# Substitutions in a minibinder against dihydroneopterin aldolase

The target is dihydroneopterin aldolase from Trichoplax.

Target sequence: MAHILIKDLTMQAFVGIREEEFRNPQTVVLSLKIFTDINLARQKDDIHYTLNYVKVIEEIRLIVKRQHHKLLEYLGGDIISHLFASFDAIQHIELKVIKPKVVPDTKEVGVLISQDRSSYEAQ

Starting binder sequence: MALTLRGFAEAMAKAGKIDYAEASARVKKAAERGGHKAFYLIRLLYRELPDAENRELVEKIYEEVEKEFGEGFFTISLEELRERYQ

Predicted starting complex, target first:
Amino acid sequence: MAHILIKDLTMQAFVGIREEEFRNPQTVVLSLKIFTDINLARQKDDIHYTLNYVKVIEEIRLIVKRQHHKLLEYLGGDIISHLFASFDAIQHIELKVIKPKVVPDTKEVGVLISQDRSSYEAQ
Amino acid sequence: MALTLRGFAEAMAKAGKIDYAEASARVKKAAERGGHKAFYLIRLLYRELPDAENRELVEKIYEEVEKEFGEGFFTISLEELRERYQ
């Protein structure tokens, strides 16, 4: 099964538990592998046969900006859940959510989350 | 045995029409688990029951949930939902 790649989608987000973090947005970087069937798109050059990644990114931006997320785990779960709810074609998501250079001596800290549609449907 | 949201939508599609009270109650129960679950059920019902009478009922449920849970409860607007399934 092929995937659509969204790499290093960078935006400002209100994340974290510290009082300063509620008042000041922080850089978050999102990378996704979105598993969907692209067989028709491989055979016909028409965007109607593939997942529209522009629309996916729009949905991600909406979720990120909708509220303050205390935990990166919760932000990541919120994104994944919204994408499953919005796009029937998505069968599996791998998501990395990180804050670059926020802890000394690390390049990035964050979470990696994977979820199948079947798990989403069972909840 | 409780149906999943997809199973509920499929059963209602098989019947060919919306039972407003039952569908409204199930969407509101889904909303307790998260706005995305309520939206998912609404979207499935809207897609699977495309006739005007059923879509009007789904749209009423959408509006009822926003009235009860707060304006902007759904990330996707009703206008956008309509455009998605023209």

Every structure and every verdict on binding here comes from prediction, not measurement.

## F to L at position 39

The first mutant changes F39 in the binder's third helix, which only grazes target A85 and S86. It ranks worse, so the starting design remains the parent sequence. No reliable binding pose emerges, and the faint original contacts do little to explain why.

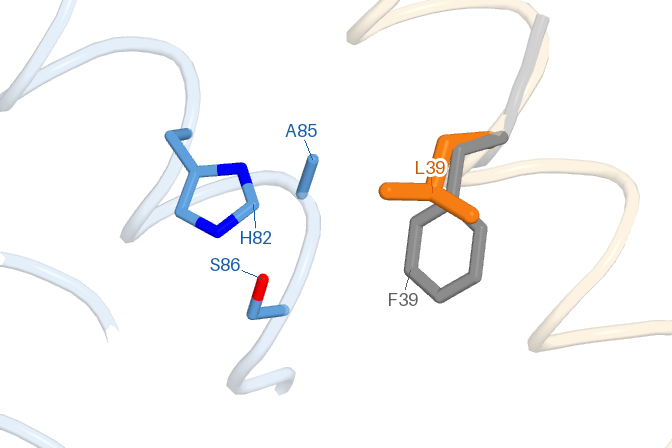
F to L at position 39 is shown with the old side chain in gray, the new one in orange, and target H82, A85 and S86 in blue. Each close-up shows one of several predicted models, with close polar atoms joined by dashes; a bond that most other predictions lack is treated as absent in the text.

## R to K at position 47

Binder R47, further along helix 3, forms a salt bridge with target D88. With lysine, the modelled interaction gets much stronger, and this mutant becomes the parent sequence. K47 bridges to the same aspartate, so the contacts alone do not explain the gain.

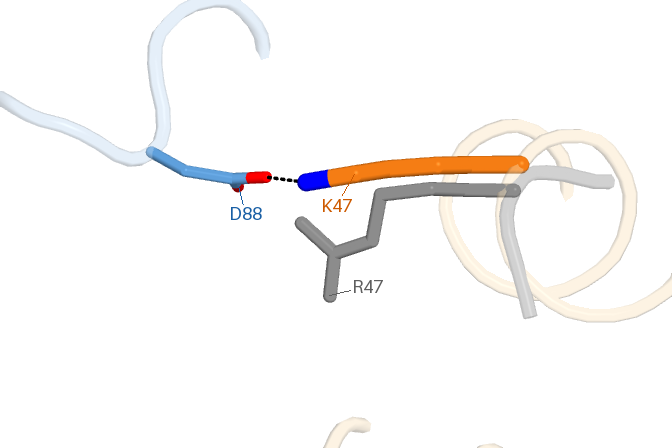
R to K at position 47 is shown beside target D88.

## R to Y at position 6

In helix 1, binder R6 rests against target E121 and pairs with its charge, while lying near the positive target R117. Tyrosine is predicted to be very damaging and is not kept. The mutant cannot be placed with confidence, perhaps because a rigid, neutral ring suits this charged patch poorly.

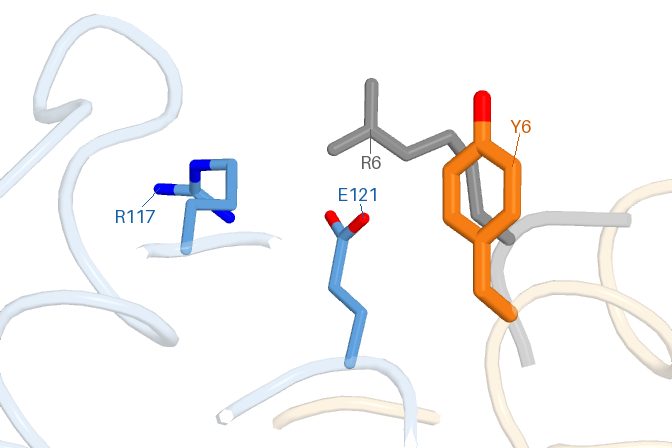
R to Y at position 6 appears with target R117 and E121.

## K to N at position 47

This substitution replaces the binder lysine that pairs with target D88. The mutant ranks far worse, and K47 stays. N47 has no lasting target contact, although binder R6 now bridges to D88. Position 47 probably needs both reach and positive charge, which asparagine lacks.

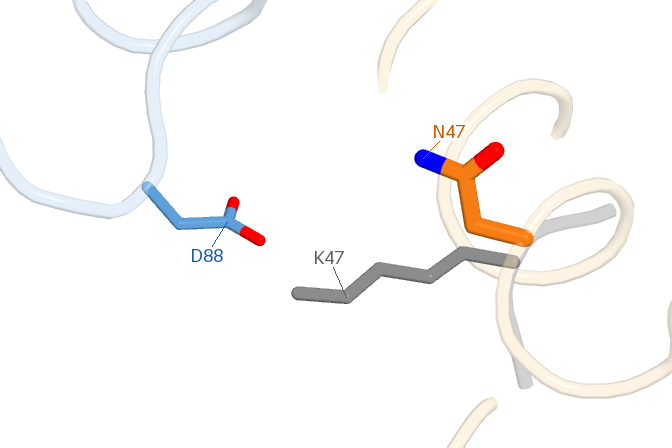
K to N at position 47 is drawn next to target D88.

## F to A at position 73 and F to Q at position 74

Both residues lie in a binder loop, where the backbone of F73 hydrogen-bonds to target R66 and F74 brushes the same arginine. The pair underperforms badly in silico and is dropped. No dependable pose is found. The rings may support the loop's shape, but this mutant cannot separate their roles.

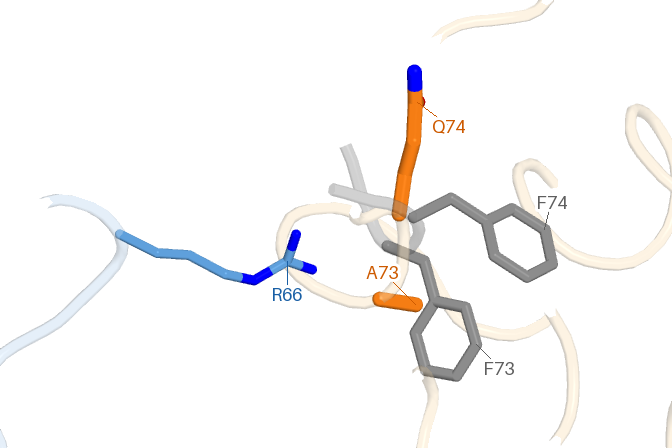
F to A at position 73 and F to Q at position 74 are overlaid on the parent's pose near target R66.

## H to L at position 36 and I to M at position 76

Binder H36, in helix 3, sits against target S81 and Y120 and hydrogen-bonds to the latter, while binder loop residue I76 leans on target H82. Together the substitutions are predicted to be very harmful, and neither is kept. The binder's placement becomes uncertain, and either change could be responsible.

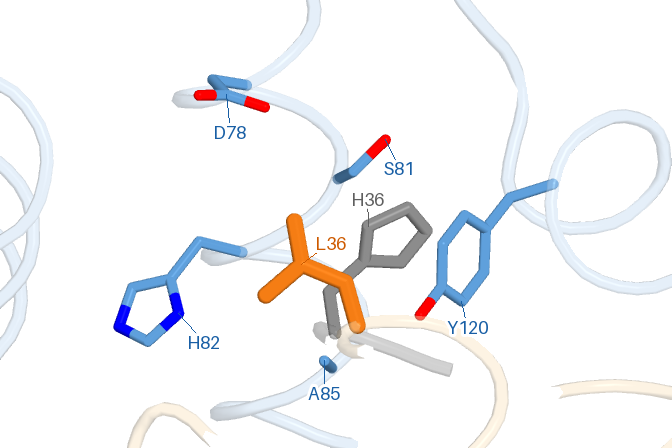
H to L at position 36 is shown among target D78, S81, H82, A85 and Y120.

## R to K at position 6

The parent's R6 still forms a salt bridge with target E121, close to the like charge of target R117. Lysine ranks better and joins the parent sequence. K6 hardly reaches E121, but helix 3 gains contacts: H36 meets target H82, F39 meets target S86, and R43 hydrogen-bonds to the S86 backbone. A smaller positive group may ease repulsion from R117 and let the helix settle.

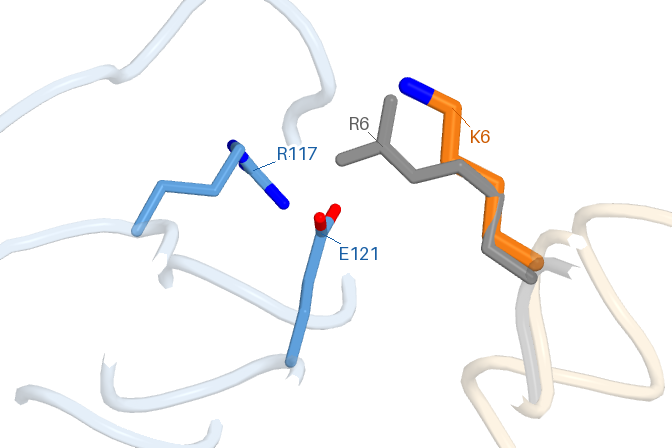
R to K at position 6 is drawn with target R117 and E121.

## H to L at position 36

Binder H36 now touches target S81, H82 and Y120, retaining its hydrogen bond to Y120. With leucine as the only change, the modelled interaction gets much weaker, so histidine stays. There is no trustworthy pose, which suggests that a purely hydrophobic side chain cannot replace this polar ring.

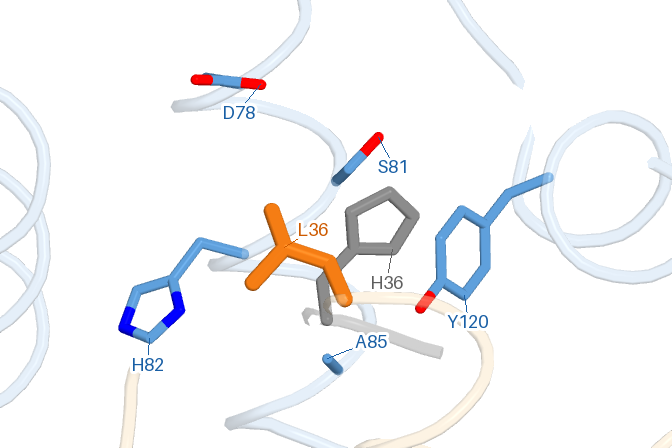
H to L at position 36 appears beside target D78, S81, H82, A85 and Y120.

## F to A at position 73

Binder F73 hydrogen-bonds to target R66 through its backbone. Alanine is predicted to be harmful and is not carried forward. A73 makes no steady contact. Among other rearrangements, binder T75 gains a backbone bond to R66 but leaves target L62. Since alanine has the same backbone atoms, the ring probably helps by positioning the loop.

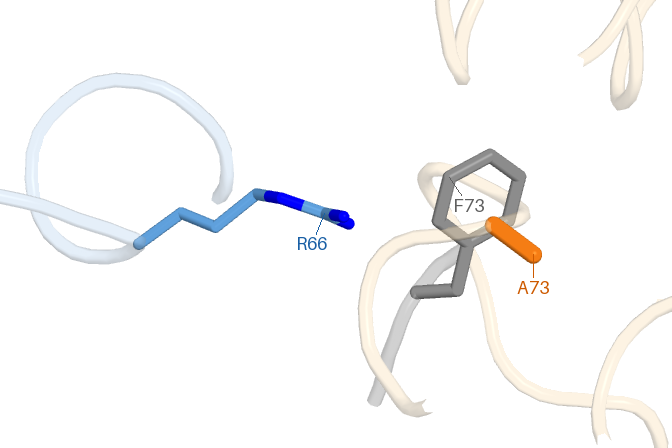
F to A at position 73 is shown near target R66.

## R to H at position 43

From helix 3, binder R43 hydrogen-bonds to the backbone of target A85 and S86, lies against S86 and forms a salt bridge with target D88. The mutant ranks far worse, leaving the parent sequence unchanged. H43 only rests on A85, and the pose shifts, with binder H36 losing its packing against target H82 and Y120. Histidine is likely too short and too weakly charged to stand in for arginine.

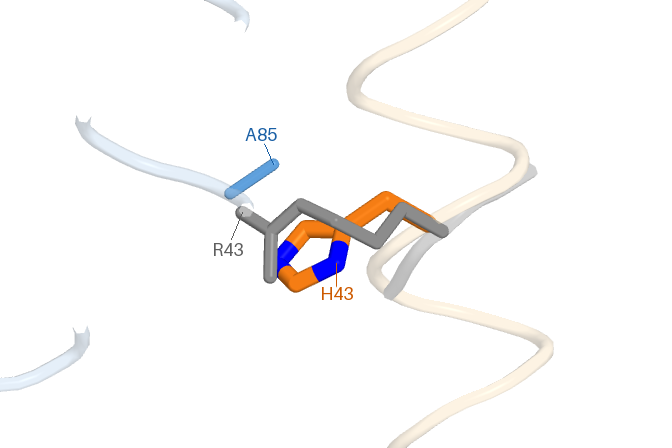
R to H at position 43 is shown by target A85, with the old binder overlaid on the new pose.

## Y to L at position 40 and R to K at position 43

Binder Y40, in helix 3, nestles against target A85, Y120 and E121 and hydrogen-bonds to E121. A turn away, R43 engages target A85, S86 and D88. This combination is predicted to be severely damaging and is discarded. No convincing pose results. Losing tyrosine's ring and hydroxyl, arginine's branched hydrogen-bonding tip, or both could account for that.

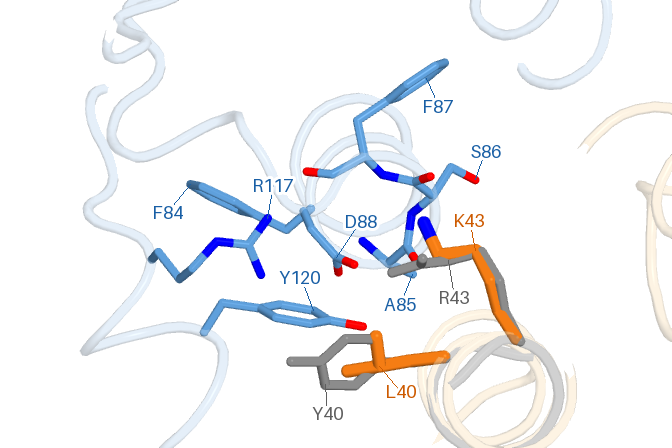
Y to L at position 40 and R to K at position 43 are overlaid on the parent's pose among target residues including A85, S86, D88 and Y120.

## F to H at position 74 and R to E at position 84

Binder F74 lightly touches target R66. Binder R84, in helix 5, pairs with target E59 and hydrogen-bonds to the backbone of target S86. The mutant greatly underperforms in silico and is set aside. Its pose is unresolved. Glutamate facing E59 would plausibly be repelled, though the loop substitution may also contribute.

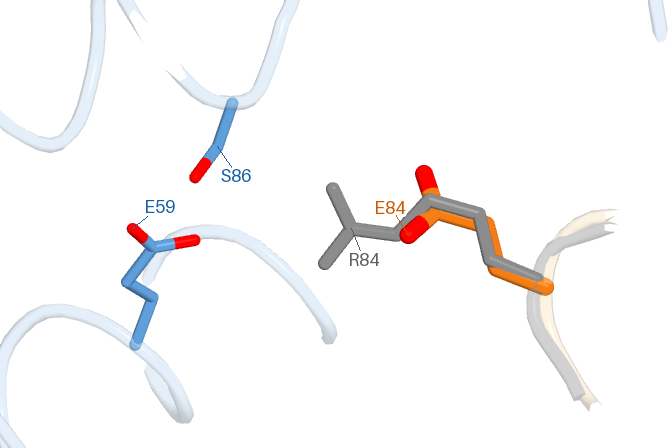
R to E at position 84 is overlaid on the parent's pose near target E59 and S86.

## E to W at position 80

Binder E80, also in helix 5, has no persistent target contact in the parent sequence. Tryptophan makes the modelled interaction weaker, so E80 remains. W80 lies against target S86 and F87, but binder R84 loses its salt bridge to target E59. The added packing apparently does not repay that loss.

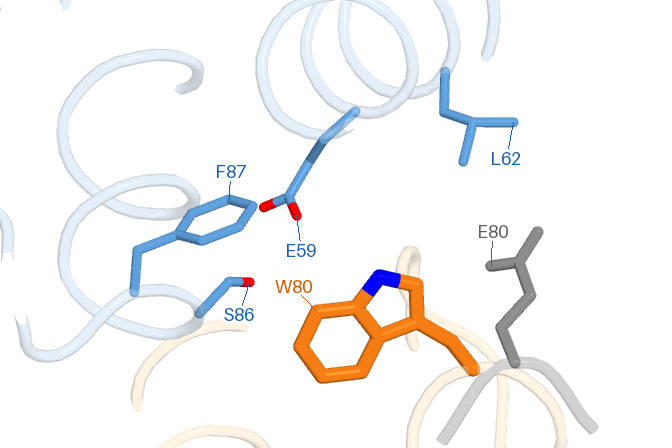
E to W at position 80 is drawn with target E59, L62, S86 and F87.

## Y to H at position 40

Binder Y40 contacts target A85, Y120 and E121, with a hydrogen bond to E121. Histidine ranks far worse and is not adopted. The complex cannot be modelled with confidence. The smaller ring may be unable to cover the same surface while reaching E121.

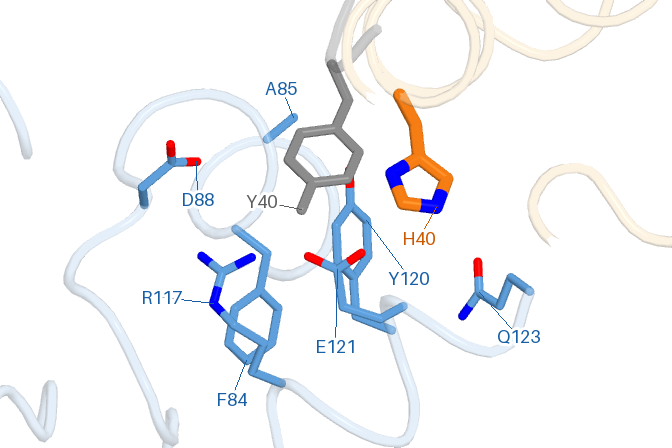
Y to H at position 40 appears among target residues including A85, R117, Y120 and E121.

## F to N at position 39 and F to D at position 73

Binder F39 rests on target S86, and the backbone of binder F73 bonds to target R66. The double substitution is predicted to be highly damaging, and both phenylalanines stay. No clear pose emerges. Smaller, nonaromatic residues have already fared worse at each position, so both changes may contribute.

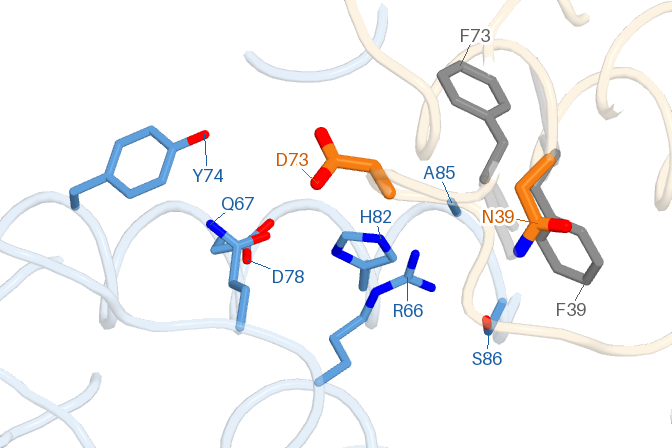
F to N at position 39 and F to D at position 73 are overlaid on the parent's pose near target residues including R66, H82, A85 and S86.

## G to D at position 35

Binder G35, near the start of helix 3, has no side chain and no stable target contact. Aspartate is predicted to be advantageous and enters the parent sequence. D35 forms a salt bridge with target R66 and both touches and hydrogen-bonds to target H82. These gains seem to outweigh its closeness to the negative target D78.

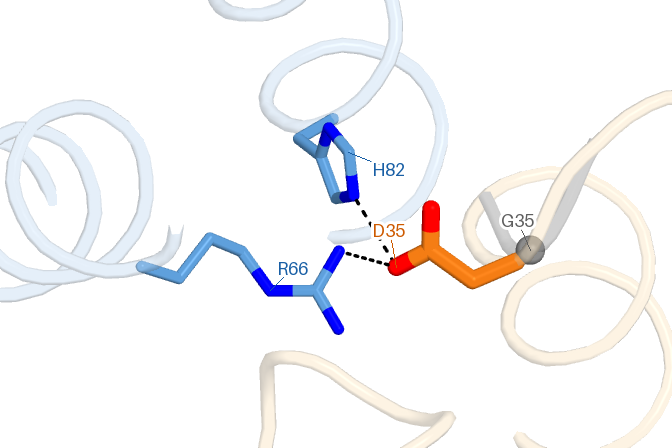
G to D at position 35 is shown with target R66 and H82.

## R to D at position 84

Binder R84 forms a salt bridge with target E59. Reversing its charge makes the modelled interaction far weaker, and arginine is retained. D84 finds no steady partner, and contacts shift around binder K6, K37 and R43. The likely cause is that attraction to E59 gives way to repulsion, which also fits the earlier mutant carrying glutamate here.

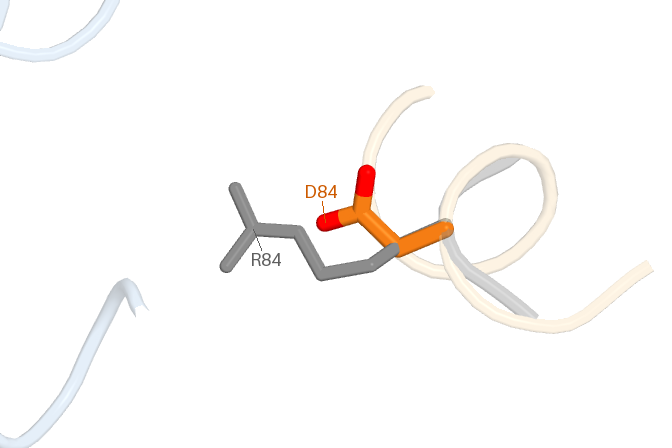
R to D at position 84 is shown with the old binder overlaid on the new pose and no target residue near enough to draw.

## R to I at position 33 and F to W at position 39

Binder R33, in helix 2, has no lasting target contact in the parent sequence, while F39 lies against target S86. This mutant outperforms its parent in silico, and both substitutions are kept. I33 just skims target Q123, whereas W39 sits on target A85 and hydrogen-bonds to S86. A broad ring with a hydrogen-bond donor plausibly suits this spot, but neither substitution is tested alone.

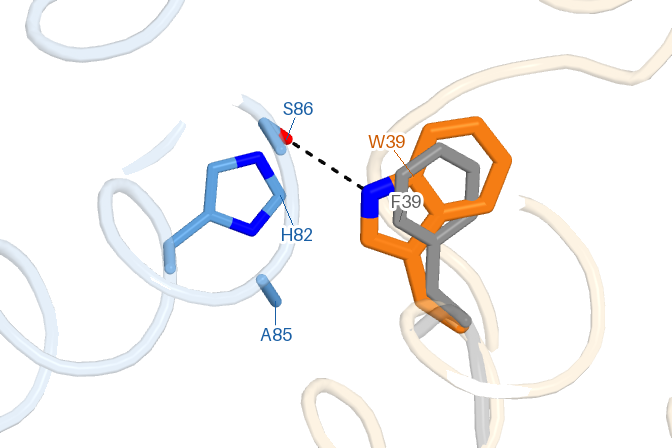
F to W at position 39 is drawn beside target H82, A85 and S86.

## What this target wants from a binder

The best design ranks far better than the start. It carries R to K at positions 6 and 47, R to I at position 33, G to D at position 35 and F to W at position 39.

Final binder sequence: MALTLKGFAEAMAKAGKIDYAEASARVKKAAEIGDHKAWYLIRLLYKELPDAENRELVEKIYEEVEKEFGEGFFTISLEELRERYQ

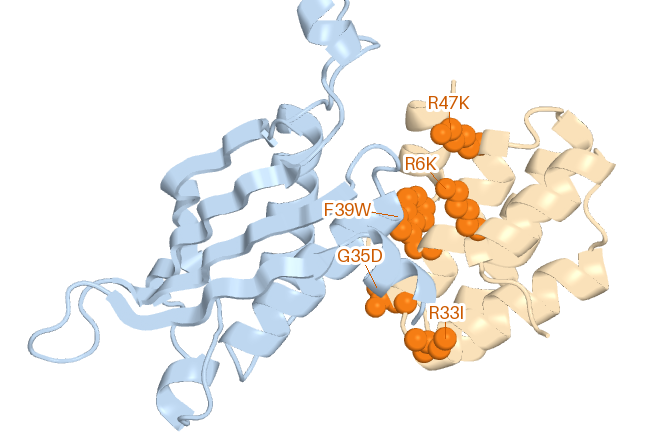
The final complex is shown with the target in pale blue, the binder in pale orange and the side chains that differ from the start as orange spheres.

The predictions favor an interface built on binder helix 3. Its center prefers rings that also form hydrogen bonds: H36 with target Y120, Y40 with target E121, and W39 with target S86, although the benefit of W39 is seen only alongside I33. Complementary charges flank these rings. Binder D35 pairs with target R66, while the long, positive R43 and K47 pair with target D88, and R43 also grips the target backbone.

Beyond that helix, the predictions favor a positive R84 opposite target E59, and lysine over arginine or tyrosine at binder position 6. They also favor keeping binder F73, possibly to shape the loop that sets T75 against target L62, I63 and R66.

The changes they disfavor are shrinking or removing the binder's rings at positions 36, 39, 40 and 73, placing shorter, largely neutral residues at 43 or 47, putting an acid at 84, and adding bulk at 80 at the cost of the neighboring salt bridge.